The target was an ACB domain-containing protein, or possibly one domain of it, from Cuscuta sect. Cleistogrammica. Its site was a largely helical surface on which a hydrophobic patch lay among charged side chains. The binder was a nanobody, numbered here sequentially along its chain. Nothing was measured experimentally: all structures and binding effects were computational predictions.

Target sequence: MGLKEEFEEHAAKAKLLPESTPNEDQLILYGLYKQATVGKVNTDRPGIFSMKERAKWDAWKAVEGKTKDEAMNDYITKVKALHETATSS

Starting nanobody sequence: DVQLQASGGGSVQAGGSLRLSCVASQNISRFIILGWYRQVPGSQRERVALILFNNADYAGSVEGRFTISRDNAKNSIYLQMNNLKPEDSAVYYCRAADARDYWGQGTQVTVSS

Backbone model:
Amino acid sequence: MGLKEEFEEHAAKAKLLPESTPNEDQLILYGLYKQATVGKVNTDRPGIFSMKERAKWDAWKAVEGKTKDEAMNDYITKVKALHETATSS
Amino acid sequence: DVQLQASGGGSVQAGGSLRLSCVASQNISRFIILGWYRQVPGSQRERVALILFNNADYAGSVEGRFTISRDNAKNSIYLQMNNLKPEDSAVYYCRAADARDYWGQGTQVTVSS
């Protein structure tokens, strides 16, 4: 299975994460997903009246130093770890 | 692997202060989440204060009283807790996370009225 295929598989599995998944961890997944699919942030940081969108942008900005392949690998790793936490407790 | 060692807990009277420390075995500048959670027996672990995407993020119940900080040179995260209340009593856990998740062993904070 290639990296892109494994990434897409885990993107589908991420939708199965429980509601109890902390918001900060969901933001990490969002940022890695954007870095993996788009690359470096290509928009301006949203204004203070768009706090939800600012959090998403900040999450994407935080991982801009990763290559797309690194972001895919990290995304896969993070999804696996979150599912493991959900099932072992 | 990254090891986290939490310290600085203890017993204080209401209105007092404590400073928690968390030392990492590796460079903390790479982590996206750095911060503190707390847990009272019988309850879920709750967010207290995080450095999240390089921004401070506080639970409403501690905002204005607690200050999170870090020292990258010492691989350390700190939580300054002022004006402590009995409801702040808990085991405090530090966390460092990127794609992987690391937790400290916890340090007990007990605030008596």
């Amino acid at each position: 299975m290639g990296l892109k295929e494994e990434f897409e598989e885990h993107a589908a599995k991420a939708k199965l994460l429980p509601e109890s998944t902390p918001n900060e961890d969901q933001l990490i997944l969002y940022g890695l997903y954007k870095q993996a699919t788009v690359g470096k942030v290509n928009t301006d940081r949203p204004g203070i009246f768009s706090m939800k969108e600012r959090a998403k942008w900040d999450a994407w900005k935080a991982v801009e130093g990763k290559t797309k392949d690194e972001a895919m690998n990290d995304y896969i790793t993070k999804v696996k770890a979150l599912h493991e936490t959900a099932t072992s407790s | 692997d990254v090891q986290l060692q939490a310290s600085g807990g203890g017993s204080v009277q209401a209105g007092g202060s404590l400073r928690l420390s968390c030392v990492a075995s590796q460079n903390i500048s790479r982590f996206i989440i750095l911060g503190w959670y707390r847990q009272v027996p019988g309850s879920q672990r709750e967010r207290v204060a995080l450095i999240l995407f390089n921004n401070a993020d506080y639970a409403g119940s501690v905002e204005g009283r607690f200050t999170i900080s870090r020292d990258n040179a010492k691989n350390s995260i700190y939580l300054q807790m002022n004006n402590l209340k009995p409801e702040d009593s808990a085991v405090y856990y530090c966390r460092a996370a990127d794609a992987r998740d690391y937790w400290g062993q916890g340090t007990q904070v007990t605030v008596s009225s």

In the starting model, Ile32 and Ile33 of the binder's CDR1 rested on target Ile28. Target Glu24 was flanked by binder Ile33, Leu50 and Leu52 and hydrogen-bonded to framework Tyr37. In CDR2, Phe53 covered target Leu27, Asp58, Ala59 and Ala62, while Asn55 hydrogen-bonded to Asp58. In CDR3, Arg95 formed a salt bridge with target Asp25, and Ala99 lay against target Asp74. Each trial was built on the best design so far, called the template.

The first trial combined I33F in CDR1 with L50P in CDR2, and the variant's predicted grip on the target was looser than before. Both original residues had contacted target Glu24, and Ile33 also Ile28, but the variant could not be placed with confidence. The aromatic ring may have crowded the interface, or proline may have disturbed the backbone; their effects could not be separated.

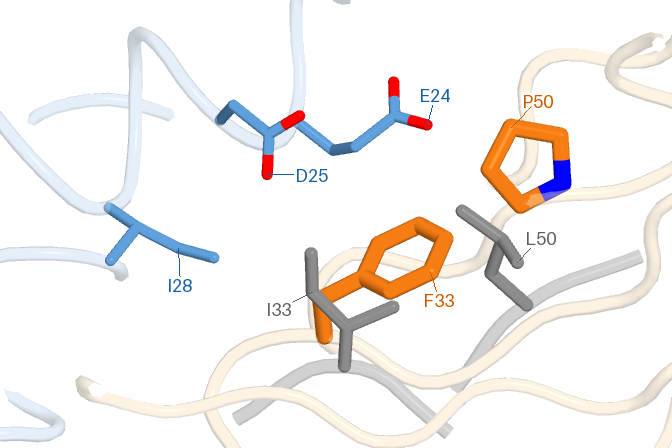
I33F and L50P near target Glu24, Asp25 and Ile28, with old side chains in gray, new ones in orange and target residues in blue. The close-ups each come from a single predicted structure, whose polar contacts are dashed; the description keeps to bonds found in a majority of the models.

The L50H variant was built from the same template and was predicted to be much the weaker binder. Leucine had lain against target Glu24, whereas histidine gave no reliable pose. A flat, polar ring was probably a poor substitute for a branched hydrocarbon here.

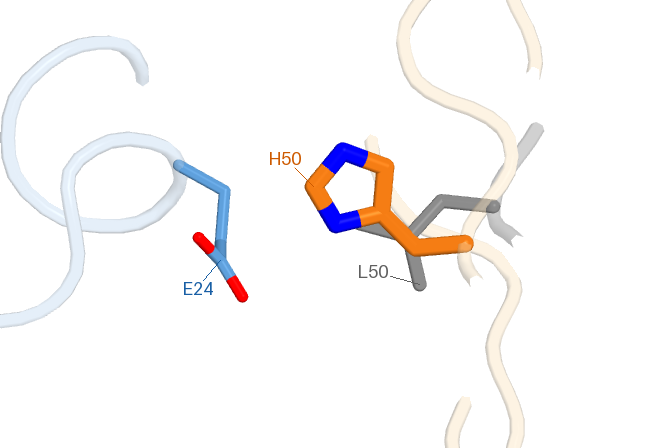
L50H beside target Glu24.

The CDR3 pair R95K and A99L underperformed the template in prediction. No dependable pose emerged to replace the contacts of Arg95 with target Asp25 and of Ala99 with target Asp74. Lysine retains the charge but lacks arginine's broad hydrogen-bonding group, and leucine needs more room than alanine, so either could have been responsible.

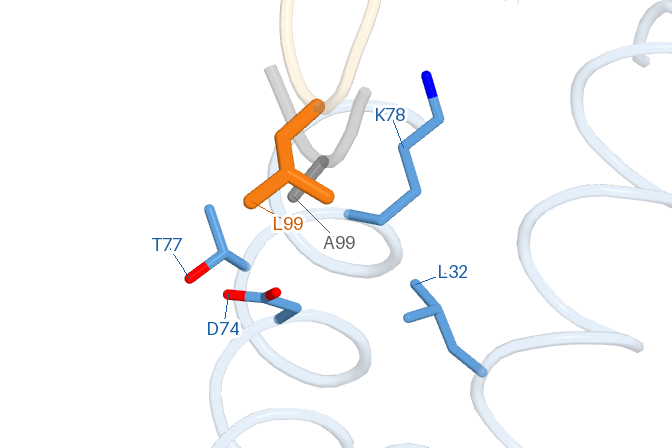
A99L among target Leu32, Asp74, Thr77 and Lys78.

With D98E in CDR3, the modelled grip was about as tight as before. Aspartate had only grazed target Ile28 and Lys78, while the longer glutamate formed a salt bridge with target Lys66. An exposed ion pair may gain little over contact with water, and the edit was not kept.

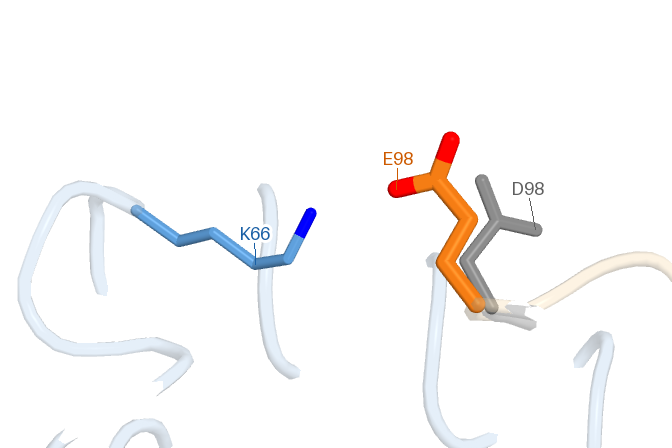
D98E with target Lys66.

The I33V variant was predicted to be a stronger binder than its template. Valine kept the contact with target Ile28 and gave up the one with Glu24. Removing one carbon while retaining a branched, hydrophobic shape perhaps let CDR1 settle more comfortably. This variant became the template.

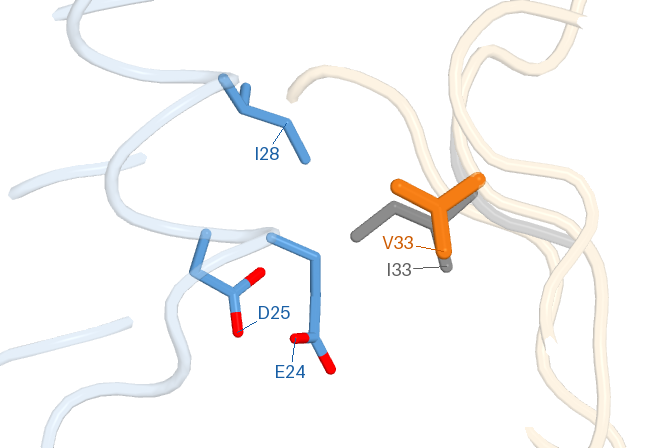
I33V near target Glu24, Asp25 and Ile28.

L50R fell far short of the new template in computed binding. Although arginine could in principle pair with target Glu24, which Leu50 had contacted, no convincing complex resulted. Together with histidine, this suggested that a compact nonpolar fit mattered more here than complementary charge.

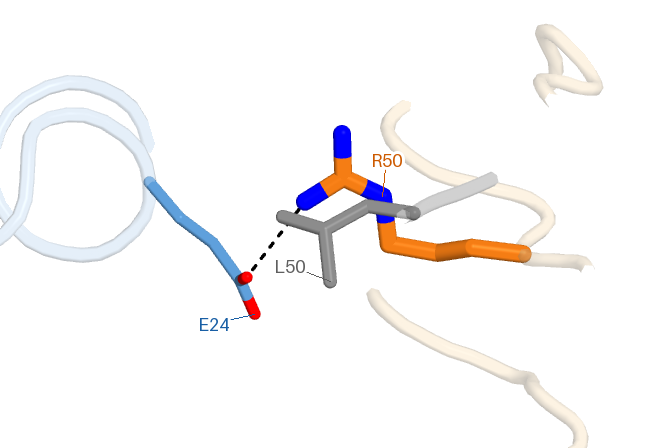
L50R beside target Glu24.

After L52G in CDR2, the predicted grip was much looser. Leu52 had rested against target Glu24, and the glycine variant had no trustworthy pose. Glycine both removes a side chain and frees the backbone, and the added flexibility may have unsettled the loop.

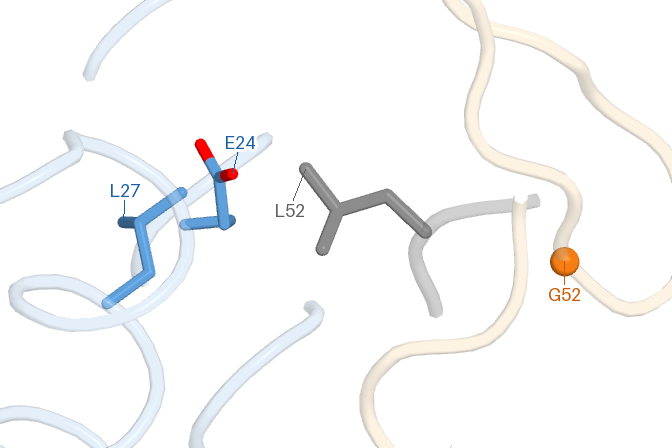
L52G near target Glu24 and Leu27, with the variant laid onto the earlier design's pose.

The A97K variant, altered in CDR3, was expected to bind far more weakly than the template. Ala97 had made no consistent contact with the target, so lost contacts could not explain why the pose became uncertain. A long, charged side chain may simply not have fitted beside the interface.

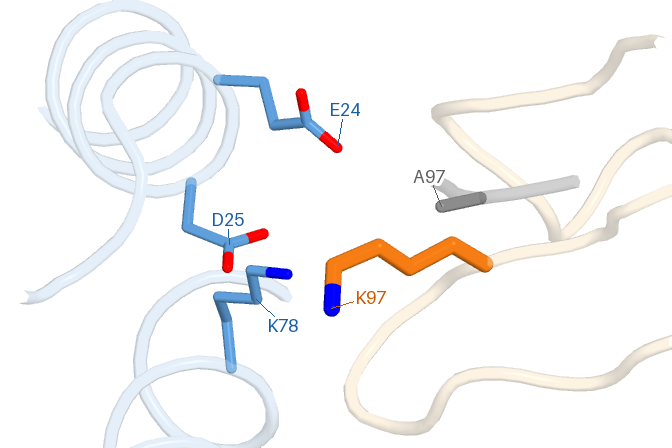
A97K near target Glu24, Asp25 and Lys78.

N55R in CDR2 underperformed the template by a wide predicted margin. Asparagine had hydrogen-bonded to target Asp58; arginine instead lay against target Pro22 and Asp25 and formed a salt bridge with the latter. The nanobody adopted a different pose, so the new ion pair came with a rearranged interface and did not simply add to the old one.

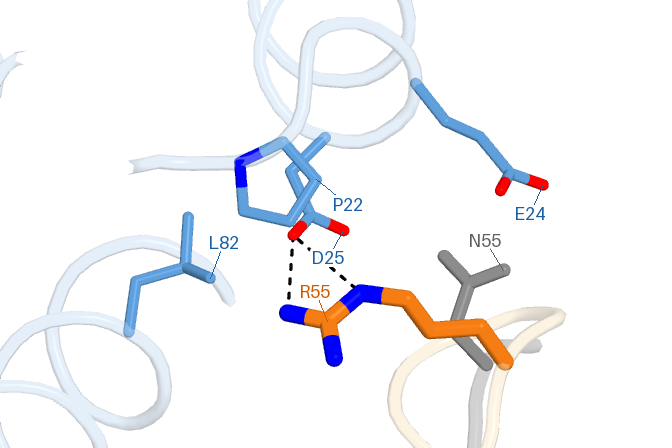
N55R near target Pro22, Glu24, Asp25 and Leu82, with the old binder laid onto the new pose.

A99G in CDR3 loosened the modelled grip considerably. Where alanine had sat against target Asp74, glycine only skimmed that residue and Ile28, Leu32 and Lys78. Binder Arg100 gained a salt bridge with Asp74, but Val33 lost target Ile28, Phe53 lost Leu27, and Asn55 lost its hydrogen bond to Asp58. The alanine methyl group thus appeared to help seat the whole nanobody.

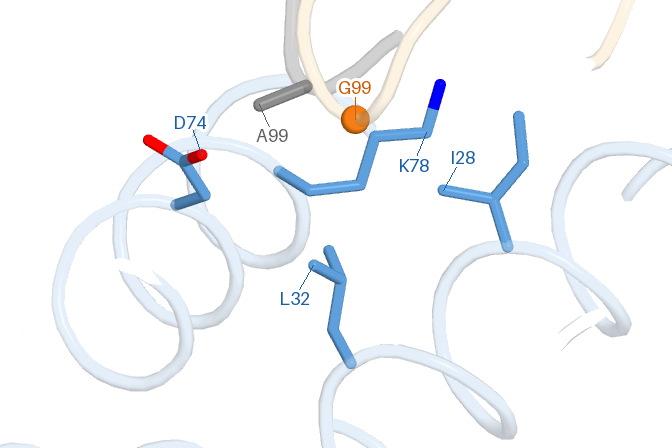
A99G among target Ile28, Leu32, Asp74 and Lys78.

The F53N variant was predicted to be a much weaker binder than the template. The CDR2 phenylalanine had spanned target Leu27, Ile28, Asp58, Ala59 and Ala62, whereas asparagine retained only Asp58, and the hydrogen bond from binder Asn55 also disappeared. A small polar amide presumably left the hydrophobic patch poorly covered.

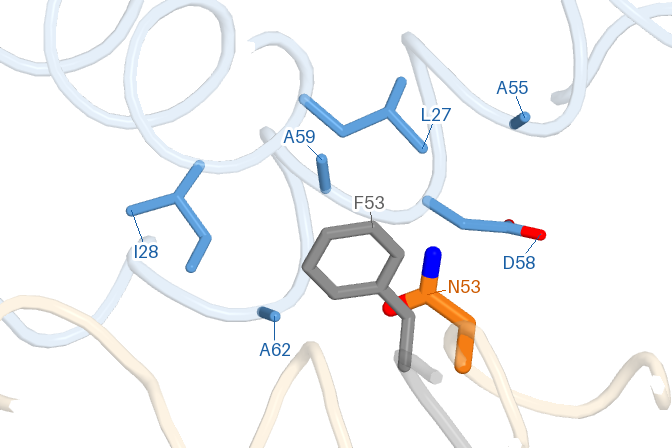
F53N near target Leu27, Ile28, Asp58, Ala59 and Ala62.

L52P in CDR2 together with D98T in CDR3 outperformed the template in prediction. Proline gave up leucine's contact with target Glu24, and threonine only brushed target Ile28, so the gains lay elsewhere. Binder Ile32 extended onto target Leu27 and Ala59, which Phe53 relinquished, and Val33 reached Glu24, although Asn55 lost its hydrogen bond to Asp58.

Neither edit could be credited alone. The contrast with L52G did suggest that position 52 depended more on backbone restraint than on contact with the target. Both edits were carried forward in the new template.

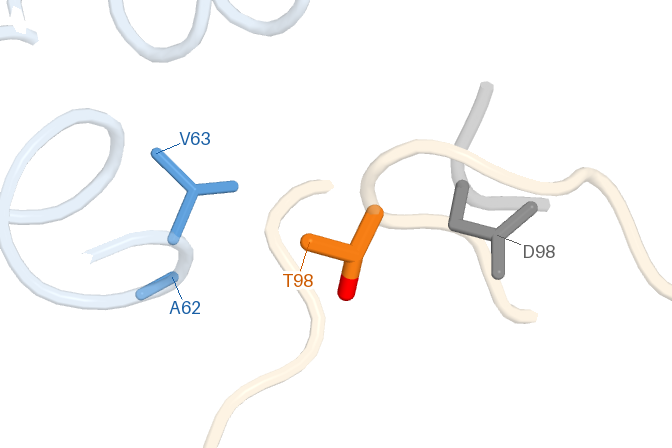
D98T near target Ala62 and Val63.

With F53K and N55K together in CDR2, the predicted grip was far looser than before. Phe53 had lain on target Asp58 and Ala62, while Asn55 had lightly touched target Arg45, Met51 and Asp58. The double variant could not be reliably positioned. Loss of the ring or repulsion from Arg45 may have outweighed any attraction to Asp58.

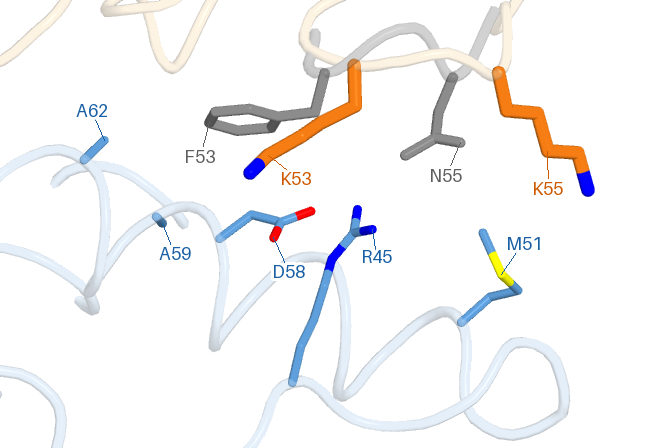
F53K and N55K near target Arg45, Met51, Asp58 and Ala62, with the variant laid onto the earlier design's pose.

The F53Y variant was computed to be by far the weaker binder relative to its template. Tyrosine exchanged phenylalanine's contacts with target Asp58 and Ala62 for one with Lys61. Aromatic character alone was therefore insufficient, possibly because the hydroxyl group could not be accommodated where the ring had sat.

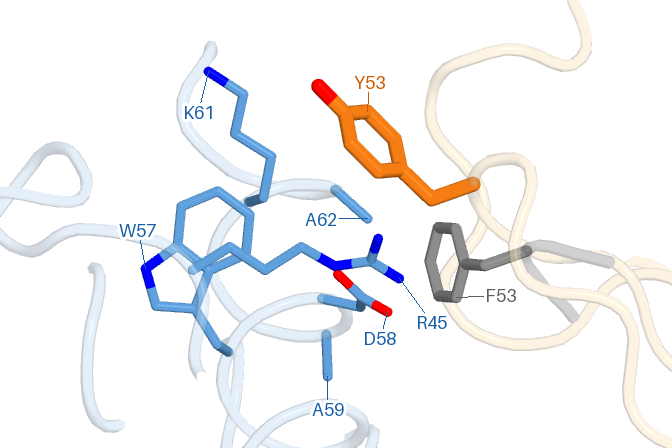
F53Y near target Asp58, Lys61 and Ala62.

T98Y in CDR3 ranked far below the template in predicted binding. Threonine had scarcely met target Ile28, whereas tyrosine lay against target Ala62, Val63 and Lys66 and hydrogen-bonded to the Ala62 backbone. Meanwhile, binder Ala99 lost the contact it had by then formed with target Leu32. The large ring may have gained its contacts by pulling CDR3 out of a better position.

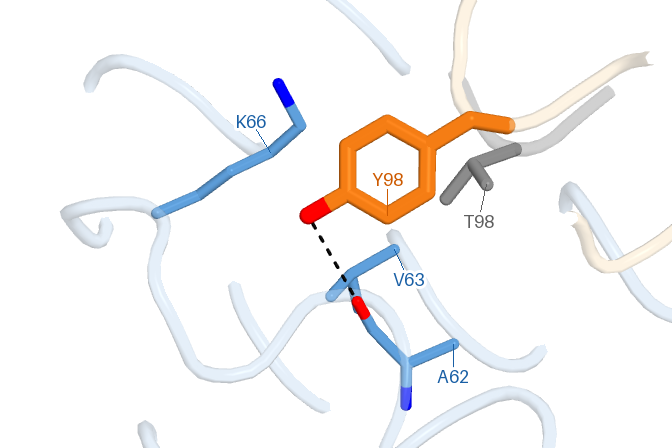
T98Y with target Ala62, Val63 and Lys66.

I32S in CDR1 greatly loosened the expected grip. Isoleucine had bridged target Leu27, Ile28, Ala59 and Ala62, and with serine no pose was well defined. A short, polar side chain probably could not fill this nonpolar centre of the site.

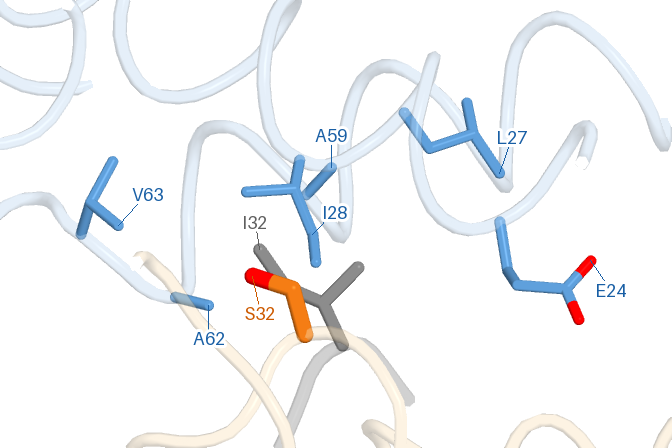
I32S among target Leu27, Ile28, Ala59 and Ala62.

The R95I variant was predicted to bind much more weakly than the template. Isoleucine removed a positive CDR3 charge close to target Lys78, but could not form arginine's salt bridge with target Asp25, and the binding mode became uncertain. The bridge appeared to be worth more than relief from the repulsion.

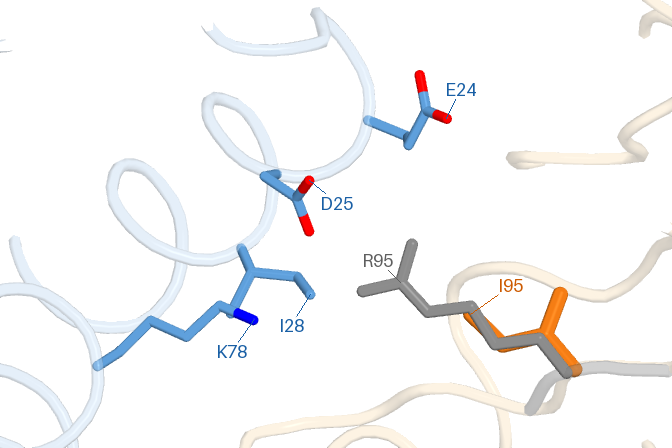
R95I near target Asp25 and Lys78, with the variant laid onto the earlier design's pose.

V33W in CDR1 with F53V in CDR2 greatly underperformed the template in prediction. Val33 had contacted target Glu24 and Ile28, and Phe53 target Asp58 and Ala62; the variant yielded no credible pose. Tryptophan may have overfilled one position or valine underfilled the other, but the trial could not distinguish these explanations.

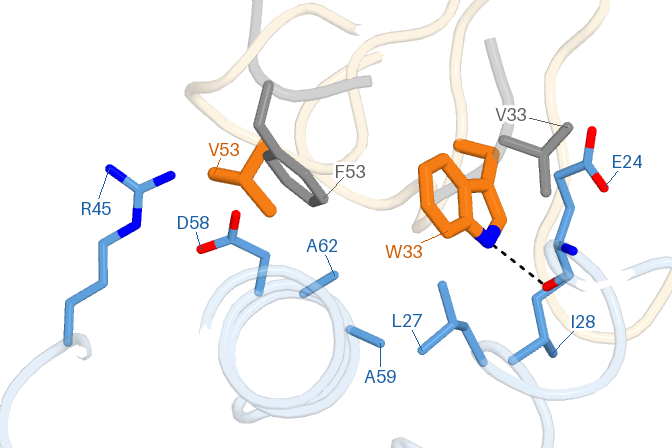
V33W and F53V near target Glu24, Ile28, Asp58 and Ala62.

The best design overall carried I33V, L52P and D98T. It had a confidently modelled interface and was predicted to bind far better than the starting nanobody.

Final nanobody sequence: DVQLQASGGGSVQAGGSLRLSCVASQNISRFIVLGWYRQVPGSQRERVALIPFNNADYAGSVEGRFTISRDNAKNSIYLQMNNLKPEDSAVYYCRAATARDYWGQGTQVTVSS

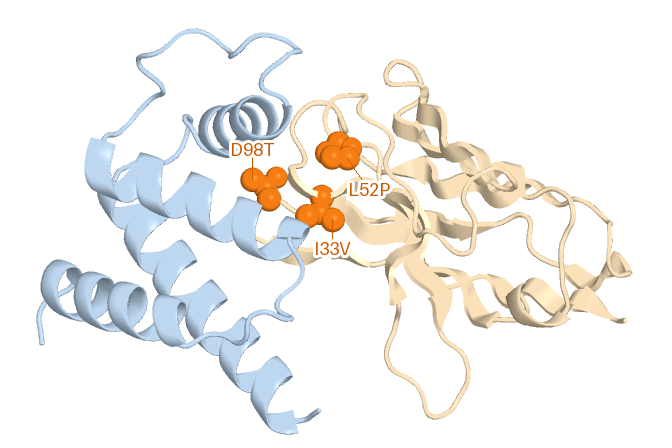
The final complex, with the target in pale blue, the binder in pale orange and side chains differing from the start as orange spheres.

For this target, the predictions favored close nonpolar coverage of Leu27, Ile28, Ala59 and Ala62, centred on a branched hydrophobic residue at binder position 32. Beside it they favored a compact valine at 33, against target Glu24 and Ile28, and phenylalanine at 53, against target Asp58 and Ala62. Leucine was preferred at binder position 50, next to Glu24, and alanine at 99, against target Leu32 and Asp74. Of the polar contacts, the salt bridge from binder Arg95 to target Asp25 had the clearest support. Binder Tyr37 and Arg30 hydrogen-bonded to target Glu24 and the Lys61 backbone, respectively, and binder Asp101 paired with target Lys78, but these positions were never varied. Proline at 52 and threonine at 98 were favored as a pair, despite making little contact themselves.

The predictions disfavored polar replacements at binder positions 32, 50 and 53, glycine at 52 or 99, long positive side chains at 55 or 97, and tyrosine at 98. Large rings at 33 appeared only in poorer variants, though always alongside another edit. New salt bridges and hydrogen bonds did not in themselves improve predicted binding, which seemed to depend more on keeping the hydrophobic centre well seated.